Design review of a minibinder against GrpE

The target is protein GrpE from Cyanophyceae.

Target sequence: MIEETNPLEEAAATQAPPSSESNAENIEELLEDNGEIPELIDPEASPSEAAPPSASSDEDETDYEAAFLELRGSYAAKERECEALKTQSDDRQNQYLRLAADFENFRRRTQKEKEDLEVQIKINSLGELLSVVDNFERARSHLKPQTDSELTMHKSYQGVYKDMVDRLKKLGVSPMRSEGQMFDPNLHEAVMREPTDQHPEGTVVEELVAGYMIGERVLRHAMVKVAAAPEDG

Starting binder sequence: DDDDERRLRRIDRFFREMLRMIRRNIRQLERLIRSLEDSGGDDRHRRRYQELYAEMFRFIAERLGELAERLARVLDAAAAR

The predicted pose of the binder on its target:
Amino acid sequence: MIEETNPLEEAAATQAPPSSESNAENIEELLEDNGEIPELIDPEASPSEAAPPSASSDEDETDYEAAFLELRGSYAAKERECEALKTQSDDRQNQYLRLAADFENFRRRTQKEKEDLEVQIKINSLGELLSVVDNFERARSHLKPQTDSELTMHKSYQGVYKDMVDRLKKLGVSPMRSEGQMFDPNLHEAVMREPTDQHPEGTVVEELVAGYMIGERVLRHAMVKVAAAPEDG
Amino acid sequence: DDDDERRLRRIDRFFREMLRMIRRNIRQLERLIRSLEDSGGDDRHRRRYQELYAEMFRFIAERLGELAERLARVLDAAAAR
């Protein structure tokens, strides 16, 4: 195939990156771009002036037909090449748009993962501190001052505890204060049930281990005792 | 990028505030322990209460110290970048 082998291709050679090997760049692009090919069929150029002086034989007329058919074939081949390049360009543009959308989805997912990690780092560090806060509270409730000297020491200890709690509030940590509330599995963990007729079933009767929030997130569930139906029910 | 830098600054500020709080409470407990040691007496009941308080204060201070060391290492590593 004569035209198939032409590296003509590359009138342009955008030779830049991709389809470079076949570009004969300026002339092909201008021809395809301008529609000058229709003007090549310009009547002034072809039919009128050249033919008569040739004093032609049938072979001369056959030579014109052969040249016209060859030109028409070459033009058709260029049209097919232009259509293929346009299709490739459209396909690449669609691939690029899909890649851009995939990148944005990945970027958005990554940012959300980083935000969740930030909160989790705070929760993990604060969670360890909460075990110390529990030890403060447990010790406070076990020590029973009986003399004025012991009461003074107990008050000093309560001051340290209160200062820690107040500073935890500045970090965004707040207690749940669950007693008297209805049990909520998003906030509470029921570890005991108390049969009683003093409270509606499902009411938190006692907070055994304090629950805490950081902002709107649960830092630690409260461990609670909940009211249950009386046994003689 | 800029969102990542802002996130890291918020985390750094949070840990620095937490470390300040922990170190403050360690100092408060150490003062209470010294006060207990200075006020020793002959009363067996008083000595038992003083020993209980000192044991609790030391335990809590040790836990706070461990947390403070971990936080300081994290902050030092971040500053080295």

All structures here are computed, and every change in binding is a prediction for the modelled interface rather than a measurement.

The first candidate is R7I, with the starting design as the reference, meaning the best binder so far. R7, in the binder's first helix, hydrogen-bonds to target Q111 and lies against target K114 and E118, close to the like charge of K114. The variant is predicted to engage the target less strongly than the reference. It has no reliable docked pose, so its new contacts are unknown. Isoleucine removes the charge repulsion but cannot make the hydrogen bond, and it is probably a poor match for so polar a patch.

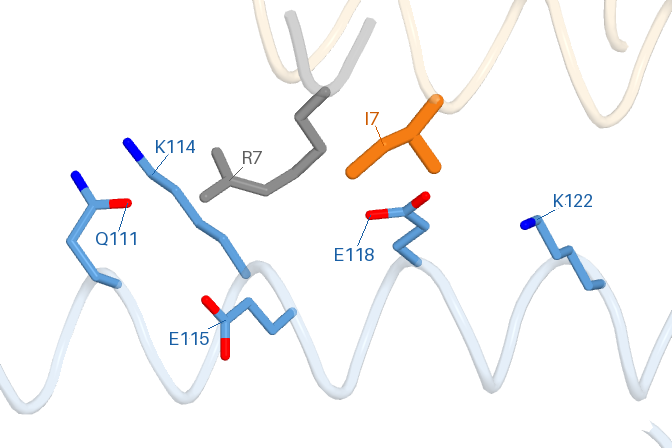
R7I is overlaid on the reference pose near target Q111, K114 and E118, with the old side chain gray, the new one orange and target residues blue. Each close-up shows one of several predicted models, with close polar atoms joined by dashes; only those that persist from model to model count as bonds in the text.

Next comes R10K/F14R/R63K. In the binder's first helix, R10 forms a salt bridge with target E118, and F14 rests on target K122, L126 and L171. In the second helix, R63 hydrogen-bonds to target S131. The predicted call is a large reduction in binding, and the model cannot place the binder with confidence. F14R puts a charge beside two leucines and a lysine, which looks unfavorable, but this candidate cannot separate the three mutations.

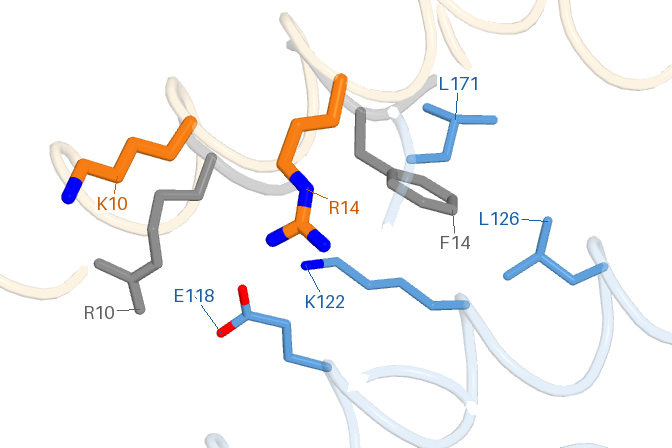
F14R and R10K are overlaid on the reference pose beside target E118, K122, L126 and L171.

R70Q changes a second-helix arginine that forms a salt bridge with target E128. When it is applied, contact with the target is expected to weaken sharply. No dependable pose emerges. Glutamine can hydrogen-bond but is shorter and neutral, so losing the charge pair is the likely cause.

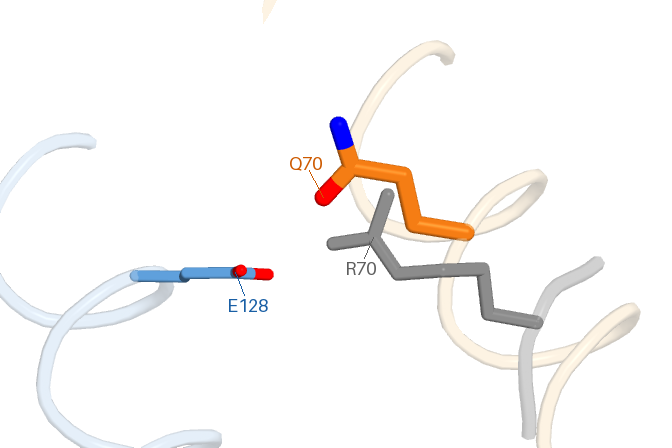
R70Q is shown with target E128.

R10K now appears alone, changing the binder arginine that pairs with target E118. This binder is predicted to bind much more weakly than the reference, and its placement is uncertain. Lysine keeps the charge, so the reach and two-pronged hydrogen bonding of arginine may be what matter. Because R10K suffices for a large loss, the earlier triple mutation says little about F14R or R63K.

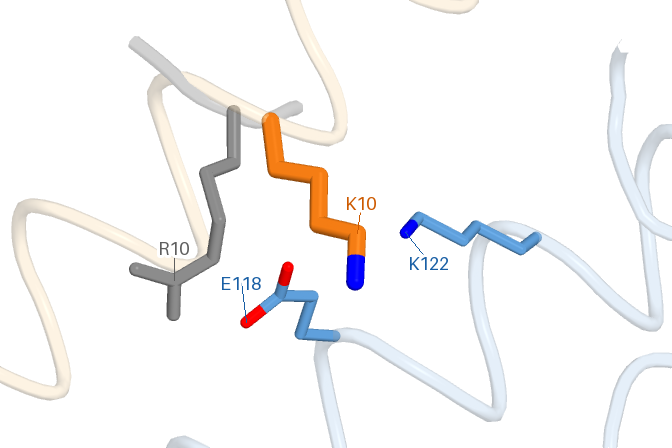
R10K is overlaid on the reference pose near target E118 and K122.

I11L/F57G/L64F alters both helices. Binder I11 sits against target E118, F57 against target Y157, and L64 against target V132. Set against the reference, the variant is predicted to bind more weakly, and it lacks a trustworthy pose. Glycine removes an aromatic contact and tends to destabilize helices, while phenylalanine may crowd the space at V132. Any of the three mutations could contribute.

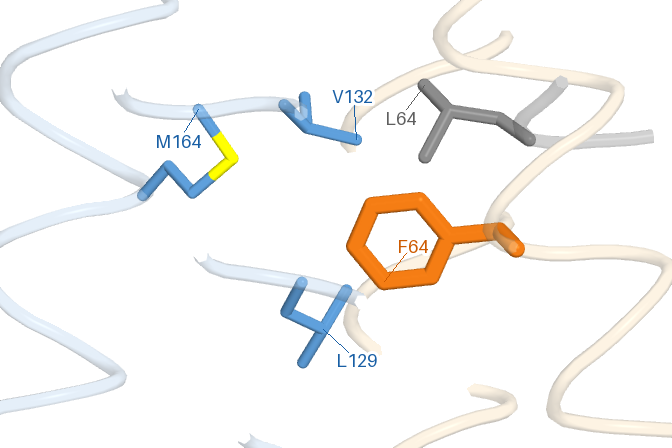
L64F is shown among target L129, V132 and M164.

In R7K/H45A/L64Y, the mutated binder residues are R7, with its hydrogen bond to target Q111, H45, which only grazes target E150, and L64, which rests on target V132. For this variant, the predicted strength of binding shrinks greatly, and the docking is unresolved. Both candidates with an aromatic ring at position 64 lose ground, which would fit a limit on size there, though neither tests that mutation alone.

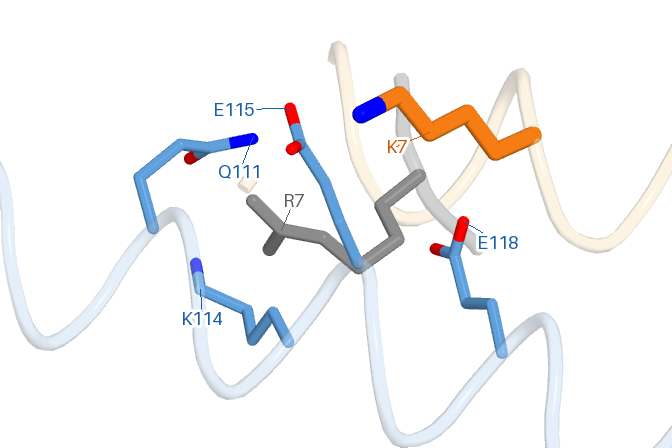
R7K is shown near target Q111, K114, E115 and E118.

L32R replaces a first-helix leucine that lies against target S156. The variant is predicted to engage the target far less strongly than the reference. The model offers no firm pose, but the surroundings suggest a reason. Target M153, Y157 and V160 make this stretch largely nonpolar, and a long, charged side chain would be costly to bury there.

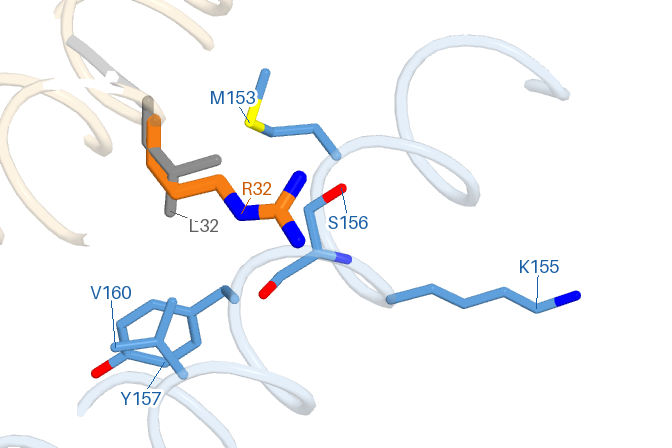
L32R is overlaid on the reference pose near target M153, S156, Y157 and V160.

I11L, taken alone, swaps the binder isoleucine touching target E118 for its isomer. The predicted call is a steep drop in binding, with no settled pose. The different branching may disturb the fit, but the contacts do not explain so large an effect. The loss also exceeds that of I11L/F57G/L64F, a warning against treating these effects as additive.

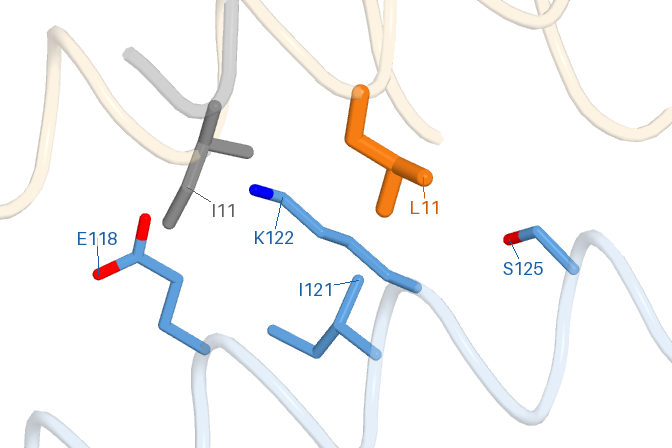
I11L is overlaid on the reference pose near target E118, I121, K122 and S125.

S35D changes a first-helix serine that just brushes target M153. With this mutation, contact with the target is expected to weaken. The binder's position is again uncertain. A carboxylate beside methionine has no obvious partner and may lose favorable contact with water, although that explanation is tentative.

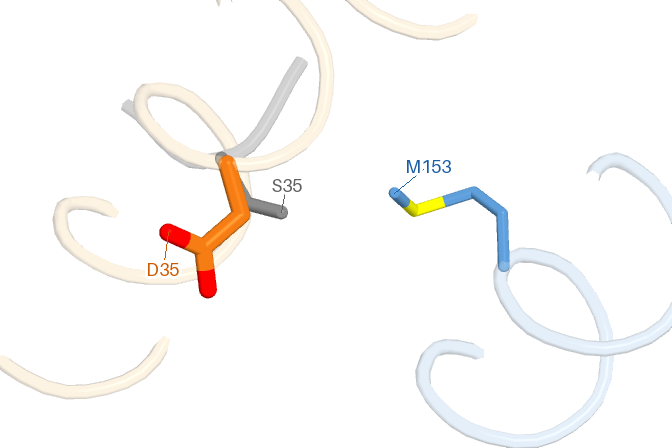
S35D is overlaid on the reference pose beside target M153.

Q28T/L36F/F59W changes binder Q28, which touches target V160, L36, which touches target M153, and F59, which touches target N135. This binder is predicted to bind more weakly than the reference, and no convincing pose is found. Two side chains grow bulkier and threonine suits a helix less well than glutamine, so crowding and helix strain are both plausible. No single mutation can be blamed.

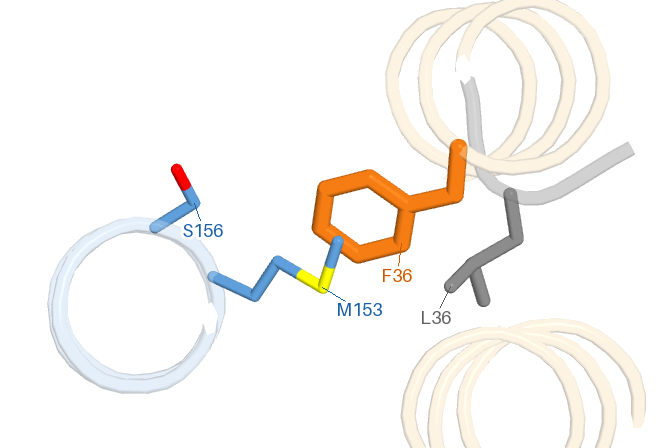
L36F is shown with target M153 and S156.

N25I replaces an asparagine in the binder's first helix that lies against target M164. Compared with the reference, the variant is predicted to bind much more tightly. I25 keeps the contact with M164 and also reaches target F136 and V160, while binder M18 gains a contact with target L171. The likely reason is that a polar amide sat in a hydrophobic pocket with little to hydrogen-bond to, and isoleucine fills that pocket with matching chemistry. N25I is carried forward, and this candidate becomes the reference.

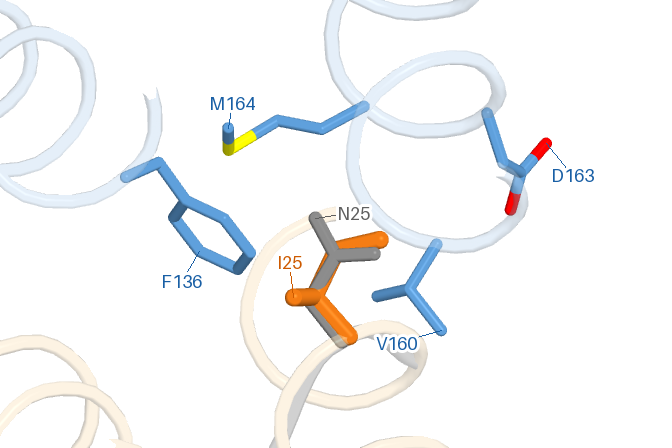
N25I is shown among target F136, V160, D163 and M164.

D4E/F15K/F57I is built on that design. Binder D4 forms a salt bridge with target K114, F15 rests on target I121 and S125, and F57 now contacts target M153 and Y157. For this variant, the predicted strength of binding stays about the same. E4 and K15 keep only a faint touch on the old partners, and I57 holds Y157 alone. The binder also loses the R7 hydrogen bond to target Q111 and the M18 contact with target L171. In exchange, binder I11 reaches target I121, and binder L32 and Y53 reach target Y157. Neighbors seem to make up for the lost contacts. The reference is unchanged.

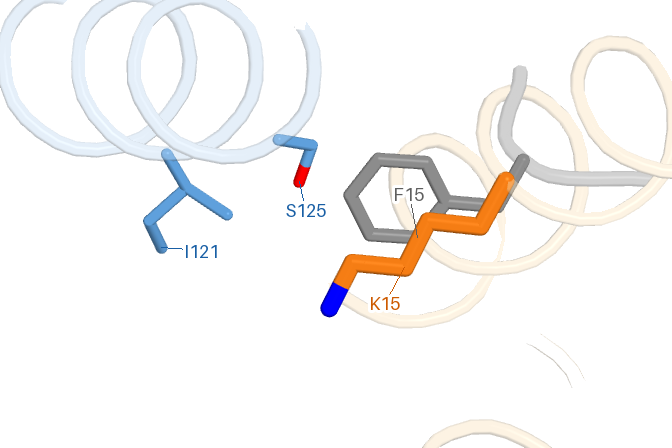
F15K is shown with target I121 and S125.

D1E/R7E/F15Y covers the binder's amino-terminal end. D1 skims target Q111, R7 hydrogen-bonds to Q111 and lies against target K114 and E118, and F15 sits on target I121 and S125. The variant is predicted to engage the target less strongly than the reference. E1 makes no lasting contact, and Y15 keeps I121 while adding a hydrogen bond to S125. E7 still touches K114, but it loses Q111 and brings a negative charge close to E118. That repulsion is a plausible cause, though R7E is not isolated.

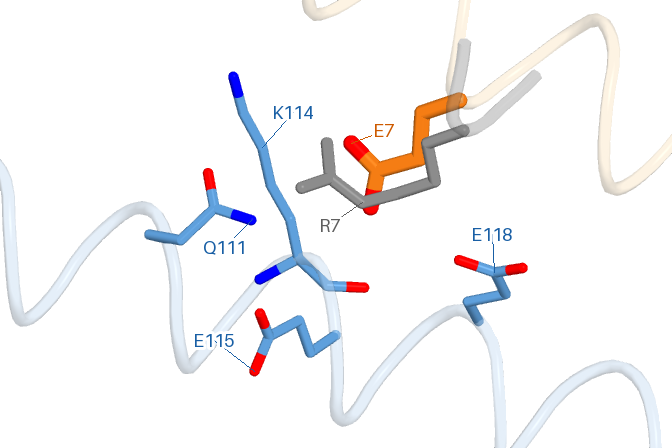
R7E is shown near target Q111, K114, E115 and E118.

F15Y/L29F/R63Y changes binder F15, on target I121 and S125, L29, on target F136, and R63, which in this reference only lightly meets target S131, V132 and N135. The predicted call is a large reduction in binding, with no reliable pose. The previous candidate kept its pose with F15Y, so suspicion leans toward the new rings at 29 and 63, which may not fit. Their separate effects are unknown.

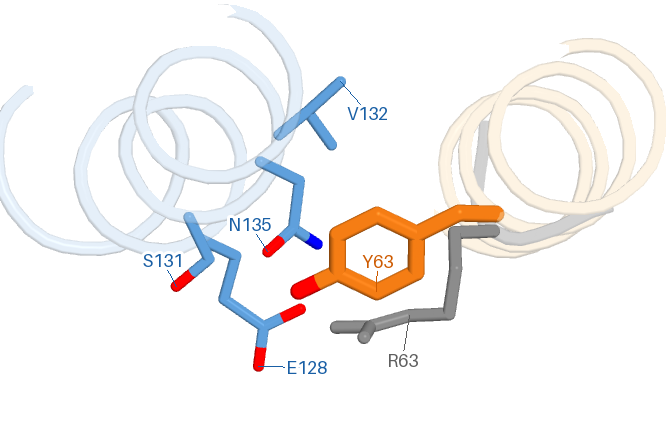
R63Y is shown near target E128, S131, V132 and N135.

In R46D/L67I/R81A, binder L67 in the second helix rests on target L129, while R46 in the same helix and R81 at the chain's end have no stable target contact. When these mutations are applied, contact with the target is expected to strengthen. I67 touches both E128 and L129 on the target, and binder R7 gains a salt bridge with target E118. A81 stays clear of the target, and D46 sits near the like charge of target E150, which would normally be a cost. Better seating at position 67 or a lower positive charge on the binder could help, but no mutation can take the credit alone. All three are carried forward.

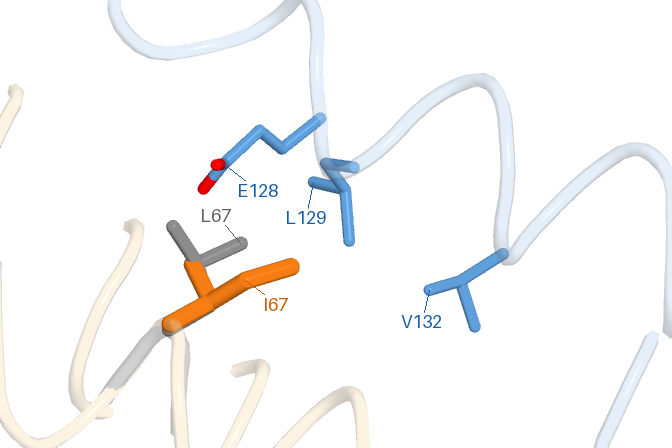
L67I is shown with target E128, L129 and V132.

This last candidate, N25I/R46D/L67I/R81A relative to the start, is the best overall. It has a confidently modelled interface and is predicted to bind far more strongly than the starting design.

Final binder sequence: DDDDERRLRRIDRFFREMLRMIRRIIRQLERLIRSLEDSGGDDRHDRRYQELYAEMFRFIAERLGEIAERLARVLDAAAAA

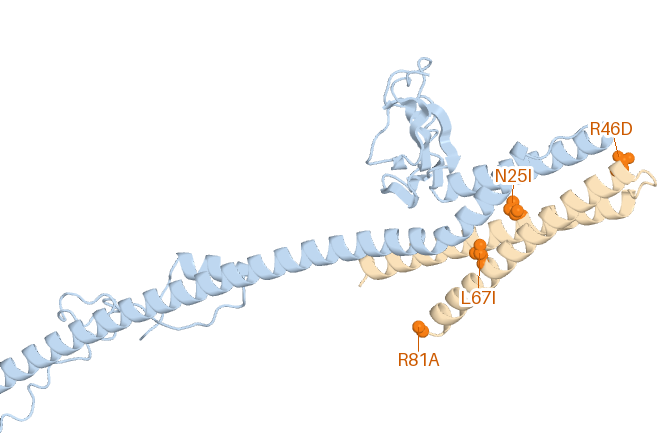
The final complex has the target in pale blue, the binder in pale orange and the side chains that differ from the start as orange spheres.

The predictions favor a hydrophobic core against the target's helices. The clearest preference is at binder position 25, where isoleucine fills the pocket of target F136, V160 and M164. Binder F14, M18, M21 and I22 cover the patch of target L126, L129, L168 and L171, while aliphatic L29, I60, L64 and I67 meet target F136, V132 and L129. Binder L32, L36, Y53, M56 and F57 extend the interface toward target L143, M153, S156 and Y157, with Y53 hydrogen-bonding to target H154. Many of these roles rest on modelled contacts alone.

Around that core, the predictions favor arginine at binder positions 7 and 10 for target E118, arginine at 70 for target E128, and isoleucine at 11. Binder R24 also pairs with target D163. Positions 4, 15 and 57 look more flexible, on the evidence of a single combined candidate. The changes to avoid are arginine at 32, aspartate at 35, loss of the charge at 70 and, less certainly, larger rings at 29, 36, 59, 63 and 64. Even R10K and I11L are predicted to be costly, although both were tried only before N25I, on a starting design whose pose is easily lost.